Editing a minibinder against a Helicobacter DUF5675 protein

The target is a DUF5675 domain-containing protein from Helicobacter.

Target sequence: MANLFEVIITRQHTSKEVAKNGKKEKGTLGRLVVWAGKTEIFSCYTMENSGKPTDKAGLDRPIIPRQYSLAWADSGVCVPPSYRQKGTNGRNKALWLKTPEVLGFANRRIMIHIGNDAIDTLGCILLGLGYNKESGKITESTKAVERFYNLCETHGVENFSLTIIGLDEEEGD

Starting minibinder: MSLPMLTRRAKAAYVLVKEEREAAGSDPENDPELARIKERIEEAAGSREAMRALLKEVRRRARELKAERARRQ

Predicted structure:
Amino acid sequence: MANLFEVIITRQHTSKEVAKNGKKEKGTLGRLVVWAGKTEIFSCYTMENSGKPTDKAGLDRPIIPRQYSLAWADSGVCVPPSYRQKGTNGRNKALWLKTPEVLGFANRRIMIHIGNDAIDTLGCILLGLGYNKESGKITESTKAVERFYNLCETHGVENFSLTIIGLDEEEGD
Amino acid sequence: MSLPMLTRRAKAAYVLVKEEREAAGSDPENDPELARIKERIEEAAGSREAMRALLKEVRRRARELKAERARRQ
């Protein structure tokens, strides 16, 4: 079945360094757009870790630019109220990135969830309706994640593909 | 690179142009340049070569606009 919705994340640049909890990190600011055919039906900012993309688990780096599929998973990550404890065993319901291109990628547990800066994640994707250039943080993360989750819930998560286009991408082939 | 992936990259480049034009005060709902880029993506949908050329052009435009904004700051 063809995917009816295409989510495209365009990484734009390395964000300003944020300091908190004894850590200092830059992030990768991007833009997420959901396309239904030629129509843009939702958009927001993304925040990811900075540095060279990797498929390796446990590194403080963003995932490799490619096409991913989405699924619902049980998780302890921060999610909007309407998704809290909606998984199994009292866990939250969260969006999970999968790809067959890397064996065992799903075990990295790369999620889309609430957060404001790269310190809030180890490889996951955070969403926000706004971005504050002075602080280097995305804002209104709960609302952004809720709106995107609601689209996936309403239209069926299996109908979404997600493609990440990396920083400074050059001409292909 | 496959035509579907080239198309996704062209859409990503379009978003970069859109953000730069918004920053310069344009209303994306009434921006002839943005409308034209979307139209060209549709026109190129059947050809890898056409989509690759369009992607290169839209990326160049995004870089031009970004440089223009940087000079204003």

All structures and binding effects here were computed, and none was measured.

Step 1. Our model estimated that Arg52Tyr left binding about the same. Arg52, on the binder's third helix, had only grazed the target's tail at Glu171, Gly172 and Asp173, and tyrosine made no lasting contact. There was apparently little to lose here, and the starting design remained the running best.

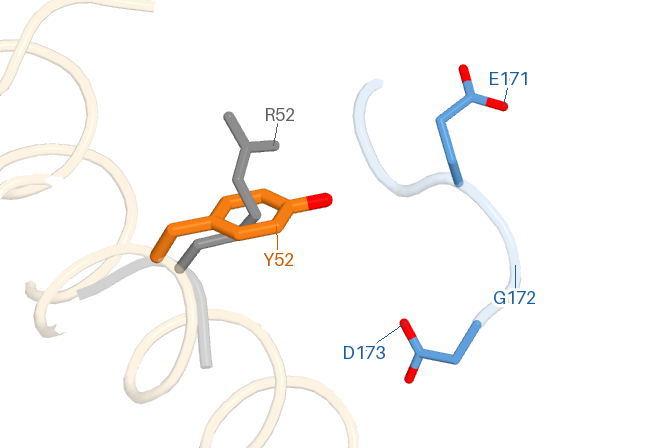
Arg52Tyr beside target Glu171, Gly172 and Asp173, with the old side chain in gray, the new one in orange and target residues in blue. Only one of the repeated predictions is pictured each time, with dashes for its possible hydrogen bonds; the description keeps to bonds found in a majority of the models.

Step 2. For Lys18His/Lys38Tyr, the predicted call was much worse. The two binder lysines, on the first and second helices, had each formed a salt bridge with target Glu40. The variant could not be placed reliably on the target. Removing both positive charges was a plausible cause, though their shares could not be separated.

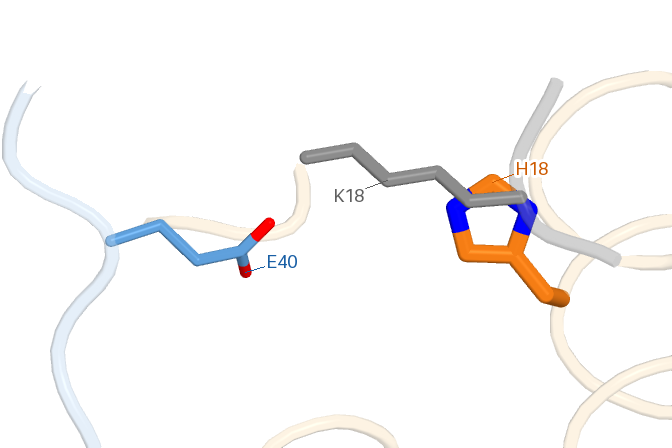
Lys18His near target Glu40, with the variant overlaid on the earlier pose.

Step 3. Against the running best, Val15Phe was predicted to leave binding essentially unchanged. On the first helix, Val15 had rested against target Arg31, and the larger ring also reached Val33 and Ser43. Elsewhere, binder Lys11 gained a salt bridge to target Glu6, among other new contacts, while binder Ala12 and Leu16 lost packing against target Ile165 and Thr10. Gains and losses may have cancelled, and the edit was not kept.

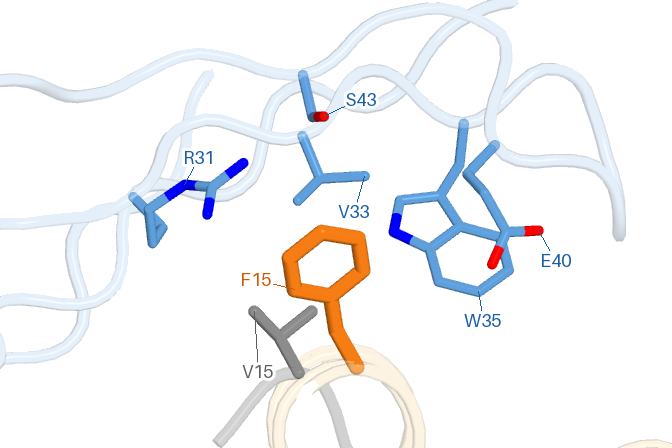
Val15Phe with target Arg31, Val33 and Ser43.

Step 4. Adding Lys38Arg to the binder was expected to make binding much weaker. Lysine had paired with target Glu40, but arginine yielded no trustworthy pose despite keeping the charge. Its broader, flatter tip may have fitted poorly, although no contacts were available to confirm that.

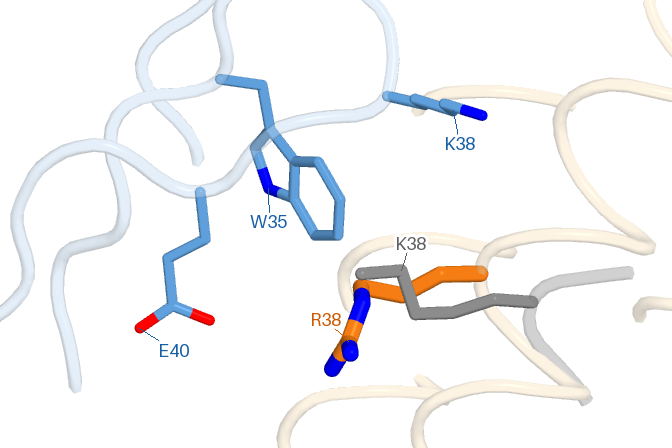
Binder Lys38Arg near target Trp35, Lys38 and Glu40.

Step 5. Following Tyr14Ser, the modelled complex showed severely impaired binding. Tyr14, on the first helix, had packed against target Trp35 and hydrogen-bonded to Glu40. With serine, the binder's placement became uncertain. Serine retains a hydroxyl but has neither the ring nor the reach, so it probably could do neither job.

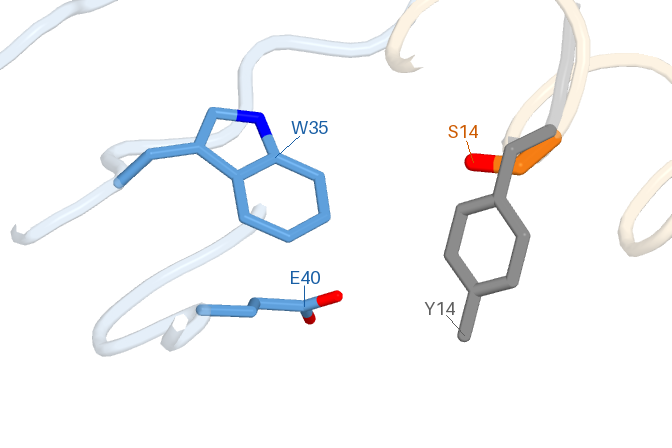
Tyr14Ser with target Trp35 and Glu40.

Step 6. Our model estimated that Leu16Thr/Glu42Lys sharply diminished binding. Leu16, on the first helix, had packed against target Thr10 and Gln12, which the shorter threonine only brushed. Glu42, on the second helix, had formed a salt bridge with target Lys38, and its replacement put two positive charges together. The binder's own Lys38 also lost its bridge to target Glu40. Either edit could have done the damage.

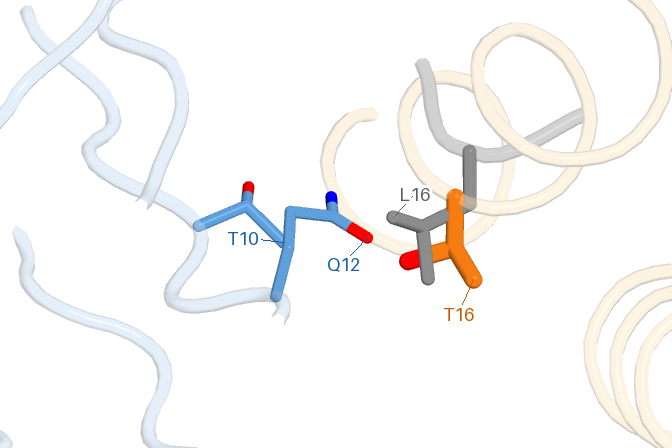
Leu16Thr with target Thr10 and Gln12.

Step 7. Ala12Lys drew a predicted call of far worse. Ala12, on the first helix, had sat against Thr10 and Ile165 on the target's strands. No dependable pose emerged with lysine, suggesting that a long, charged side chain did not suit so snug a site.

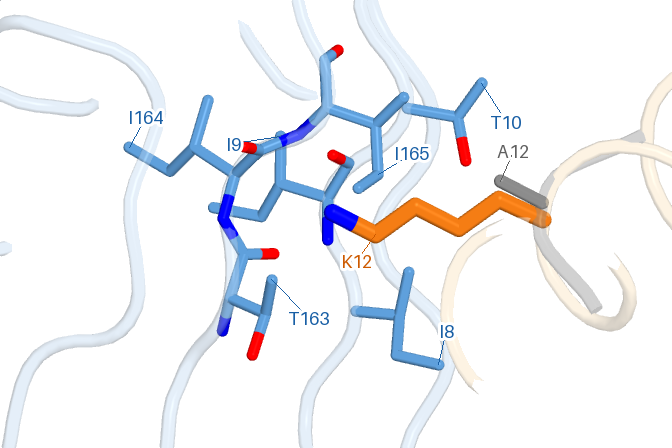
Ala12Lys overlaid on the earlier pose, near target Ile8, Thr10, Thr163 and Ile165.

Step 8. Against the running best, Glu42Leu was predicted to make a much poorer binder. Leucine still touched target Lys38 but could not form a salt bridge, and the bridge from binder Lys38 to target Glu40 vanished again. This single edit suggested that the acid mattered, perhaps by also steadying the neighboring charge pair.

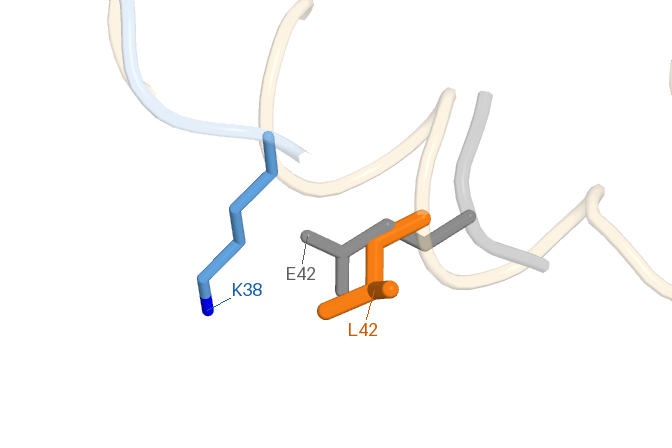
Glu42Leu with target Lys38.

Step 9. Adding Val15Lys/Glu42Ile was expected to weaken binding greatly. The variant had no reliable pose. The first edit put a positive charge where valine had met target Arg31, and the second removed the acid facing target Lys38. Step 8 suggested that losing the acid could be enough, so the cost of Lys15 stayed unknown.

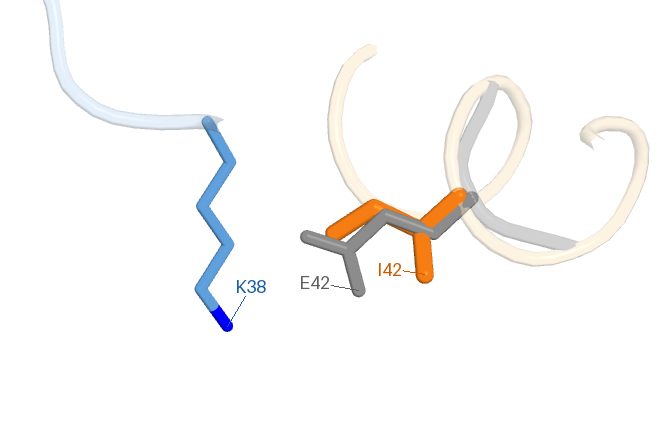
Glu42Ile overlaid on the earlier pose, beside target Lys38.

Step 10. Following Lys18Ser/Lys38Tyr, computed binding was badly impaired. As in step 2, both salt-bridge partners of target Glu40 were gone and no convincing pose was found. Since both variants carried Tyr38, neither revealed whether binder Lys18 was needed in its own right.

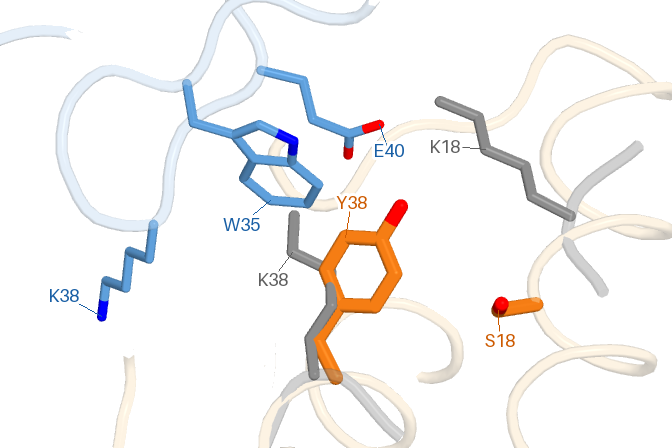
Lys18Ser/Lys38Tyr overlaid on the earlier pose, near target Trp35, Lys38 and Glu40.

Step 11. Our model estimated that Val15Ala/Arg59Leu greatly reduced binding. Val15 had packed against target Arg31, while Arg59, on the third helix, had hydrogen-bonded to the backbone of target Glu170. Alanine offers less surface, and leucine's side chain cannot donate that bond. With the pose unresolved, neither loss could be singled out.

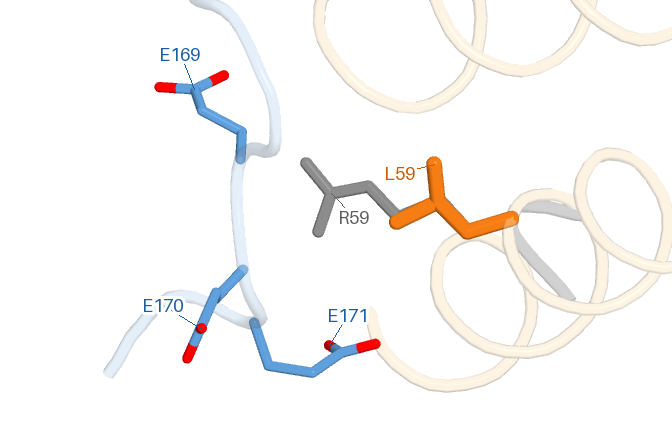
Arg59Leu overlaid on the earlier pose, near target Glu169, Glu170 and Glu171.

Step 12. For Leu16Glu, the computed call was much worse. Leucine had lain against target Thr10 and Gln12, whereas glutamate held no stable contact and the binder adopted a different pose. A carboxylate is costly to pull out of water, so this patch seemed to prefer a hydrophobic side chain, a reading that also fitted step 6.

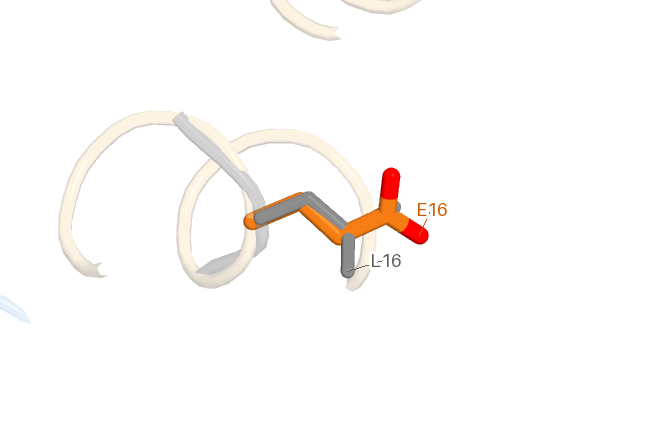
Leu16Glu, with the old binder overlaid on the new pose and no target residue near enough to draw.

Step 13. Against the running best, Ala12Leu/Arg52Lys was predicted to give a far poorer binder. Leu12 kept contact with target Thr10 but traded Ile165 for Arg31, and Lys52 lost arginine's faint touch on the tail. The pose shifted: binder Met5 and Arg8 picked up target Ile165, while Lys11 left target Ile8 and Gly37, and Tyr14 left Trp35. Given steps 1 and 7, crowding at position 12 was the likelier cause, though Ala12Leu was not tested alone.

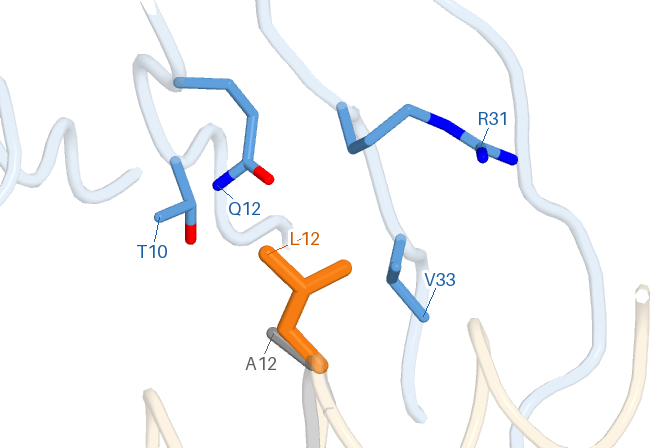
Ala12Leu with target Thr10, Gln12, Arg31 and Val33, the old binder overlaid on the new pose.

Step 14. Adding Arg8Thr was expected to make binding tighter, and it became the running best. Arg8, on the first helix, had formed a salt bridge with target Glu6 and packed against Ile8 and Thr163. Threonine kept that packing and both hydrogen-bonded to and packed against Glu6. Binder Lys11 took over the salt bridge but lost its bond to the target's Gly37 backbone, and binder Met5 left target Thr163. The compact polar side chain may have fitted the strands more closely while leaving Glu6 available to Lys11.

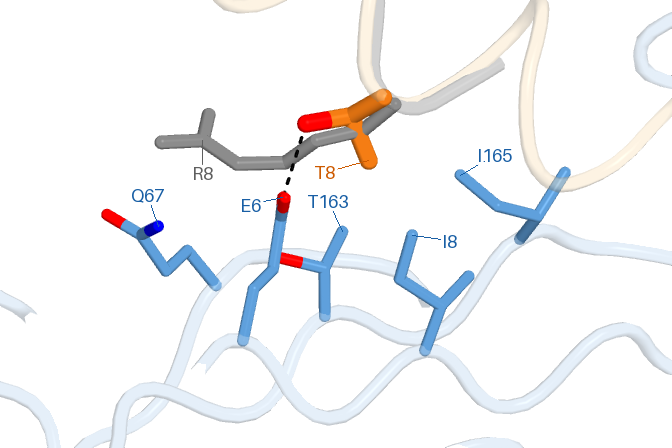
Arg8Thr with target Glu6, Ile8 and Thr163.

Step 15. Following Lys11Ile/Leu16Ala, made on the Thr8 design, predicted binding was heavily impaired. Binder Lys11 had bridged to target Glu6 while lying against Ile8 and Trp35, and Leu16 had covered Thr10 and Gln12. The variant could not be positioned with confidence. The lost charge, the lost packing or both could have been responsible.

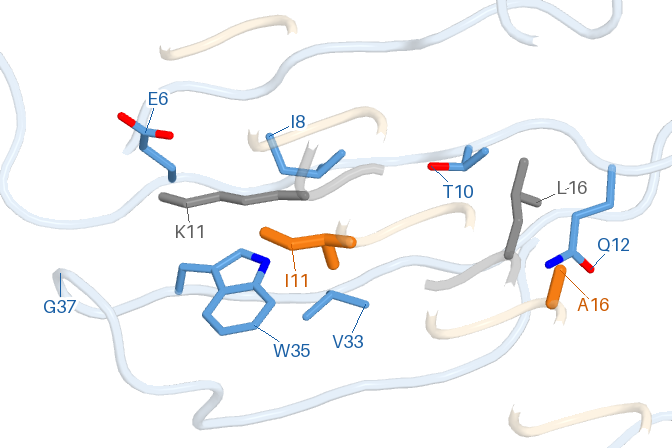
Lys11Ile/Leu16Ala near target Glu6, Ile8, Thr10, Gln12 and Trp35.

Step 16. Our model estimated that Ala12Ser/Glu42Asp boosted binding, and both edits were kept. Serine preserved alanine's contact with target Ile165 and hydrogen-bonded to Thr10. Glu42 had merely touched target Lys38 in the running best, and aspartate restored the salt bridge. Binder Lys11 regained the target's Gly37 backbone, Arg9 packed against target Glu169, and Arg59 formed a salt bridge with it. A small residue at 12 and an acid at 42 agreed with earlier steps, but neither edit could be credited alone.

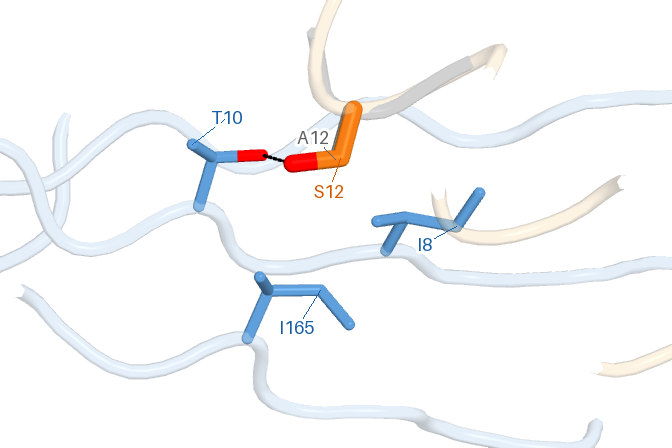
Ala12Ser with target Ile8, Thr10 and Ile165.

The best design overall carried Arg8Thr/Ala12Ser/Glu42Asp. It had a confidently modelled interface and was predicted to bind better than the start.

Final sequence: MSLPMLTTRAKSAYVLVKEEREAAGSDPENDPELARIKERIDEAAGSREAMRALLKEVRRRARELKAERARRQ

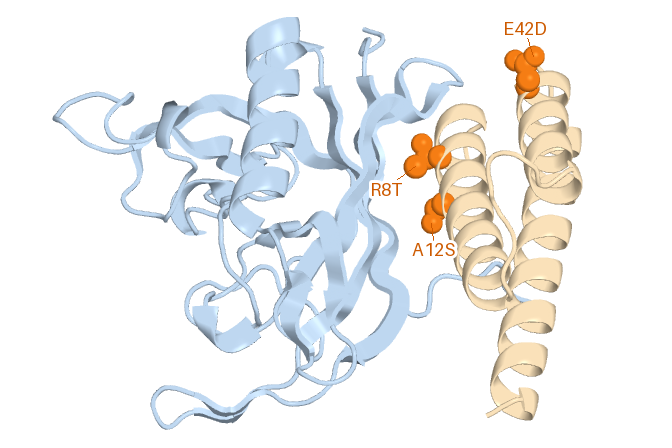
The final complex, with the target in pale blue, the binder in pale orange and the changed side chains as orange spheres.

For this target, the predictions favor a first helix lying close against the strands. That means threonine at binder position 8, by target Glu6, and a small residue at 12, by target Thr10 and Ile165. They also favor tyrosine at 14 against target Trp35 and leucine at 16 against Thr10. Position 15, by target Arg31, accepted valine or phenylalanine, and position 52 seemed to contribute little.

Around this core, the predictions favor matched charges, most clearly binder Lys38 facing target Glu40 and an acid at 42 facing target Lys38. The final model also paired binder Lys11 with target Glu6, Lys18 with Glu40, Glu19 with Arg31, and Arg9 and Arg59 with Glu169, though none of these binder residues was edited alone. The changes to avoid, by these predictions, are bulk at 12, shrinking Tyr14, shortening or charging Leu16, removing the acid at 42, and replacing binder Lys38, even with arginine.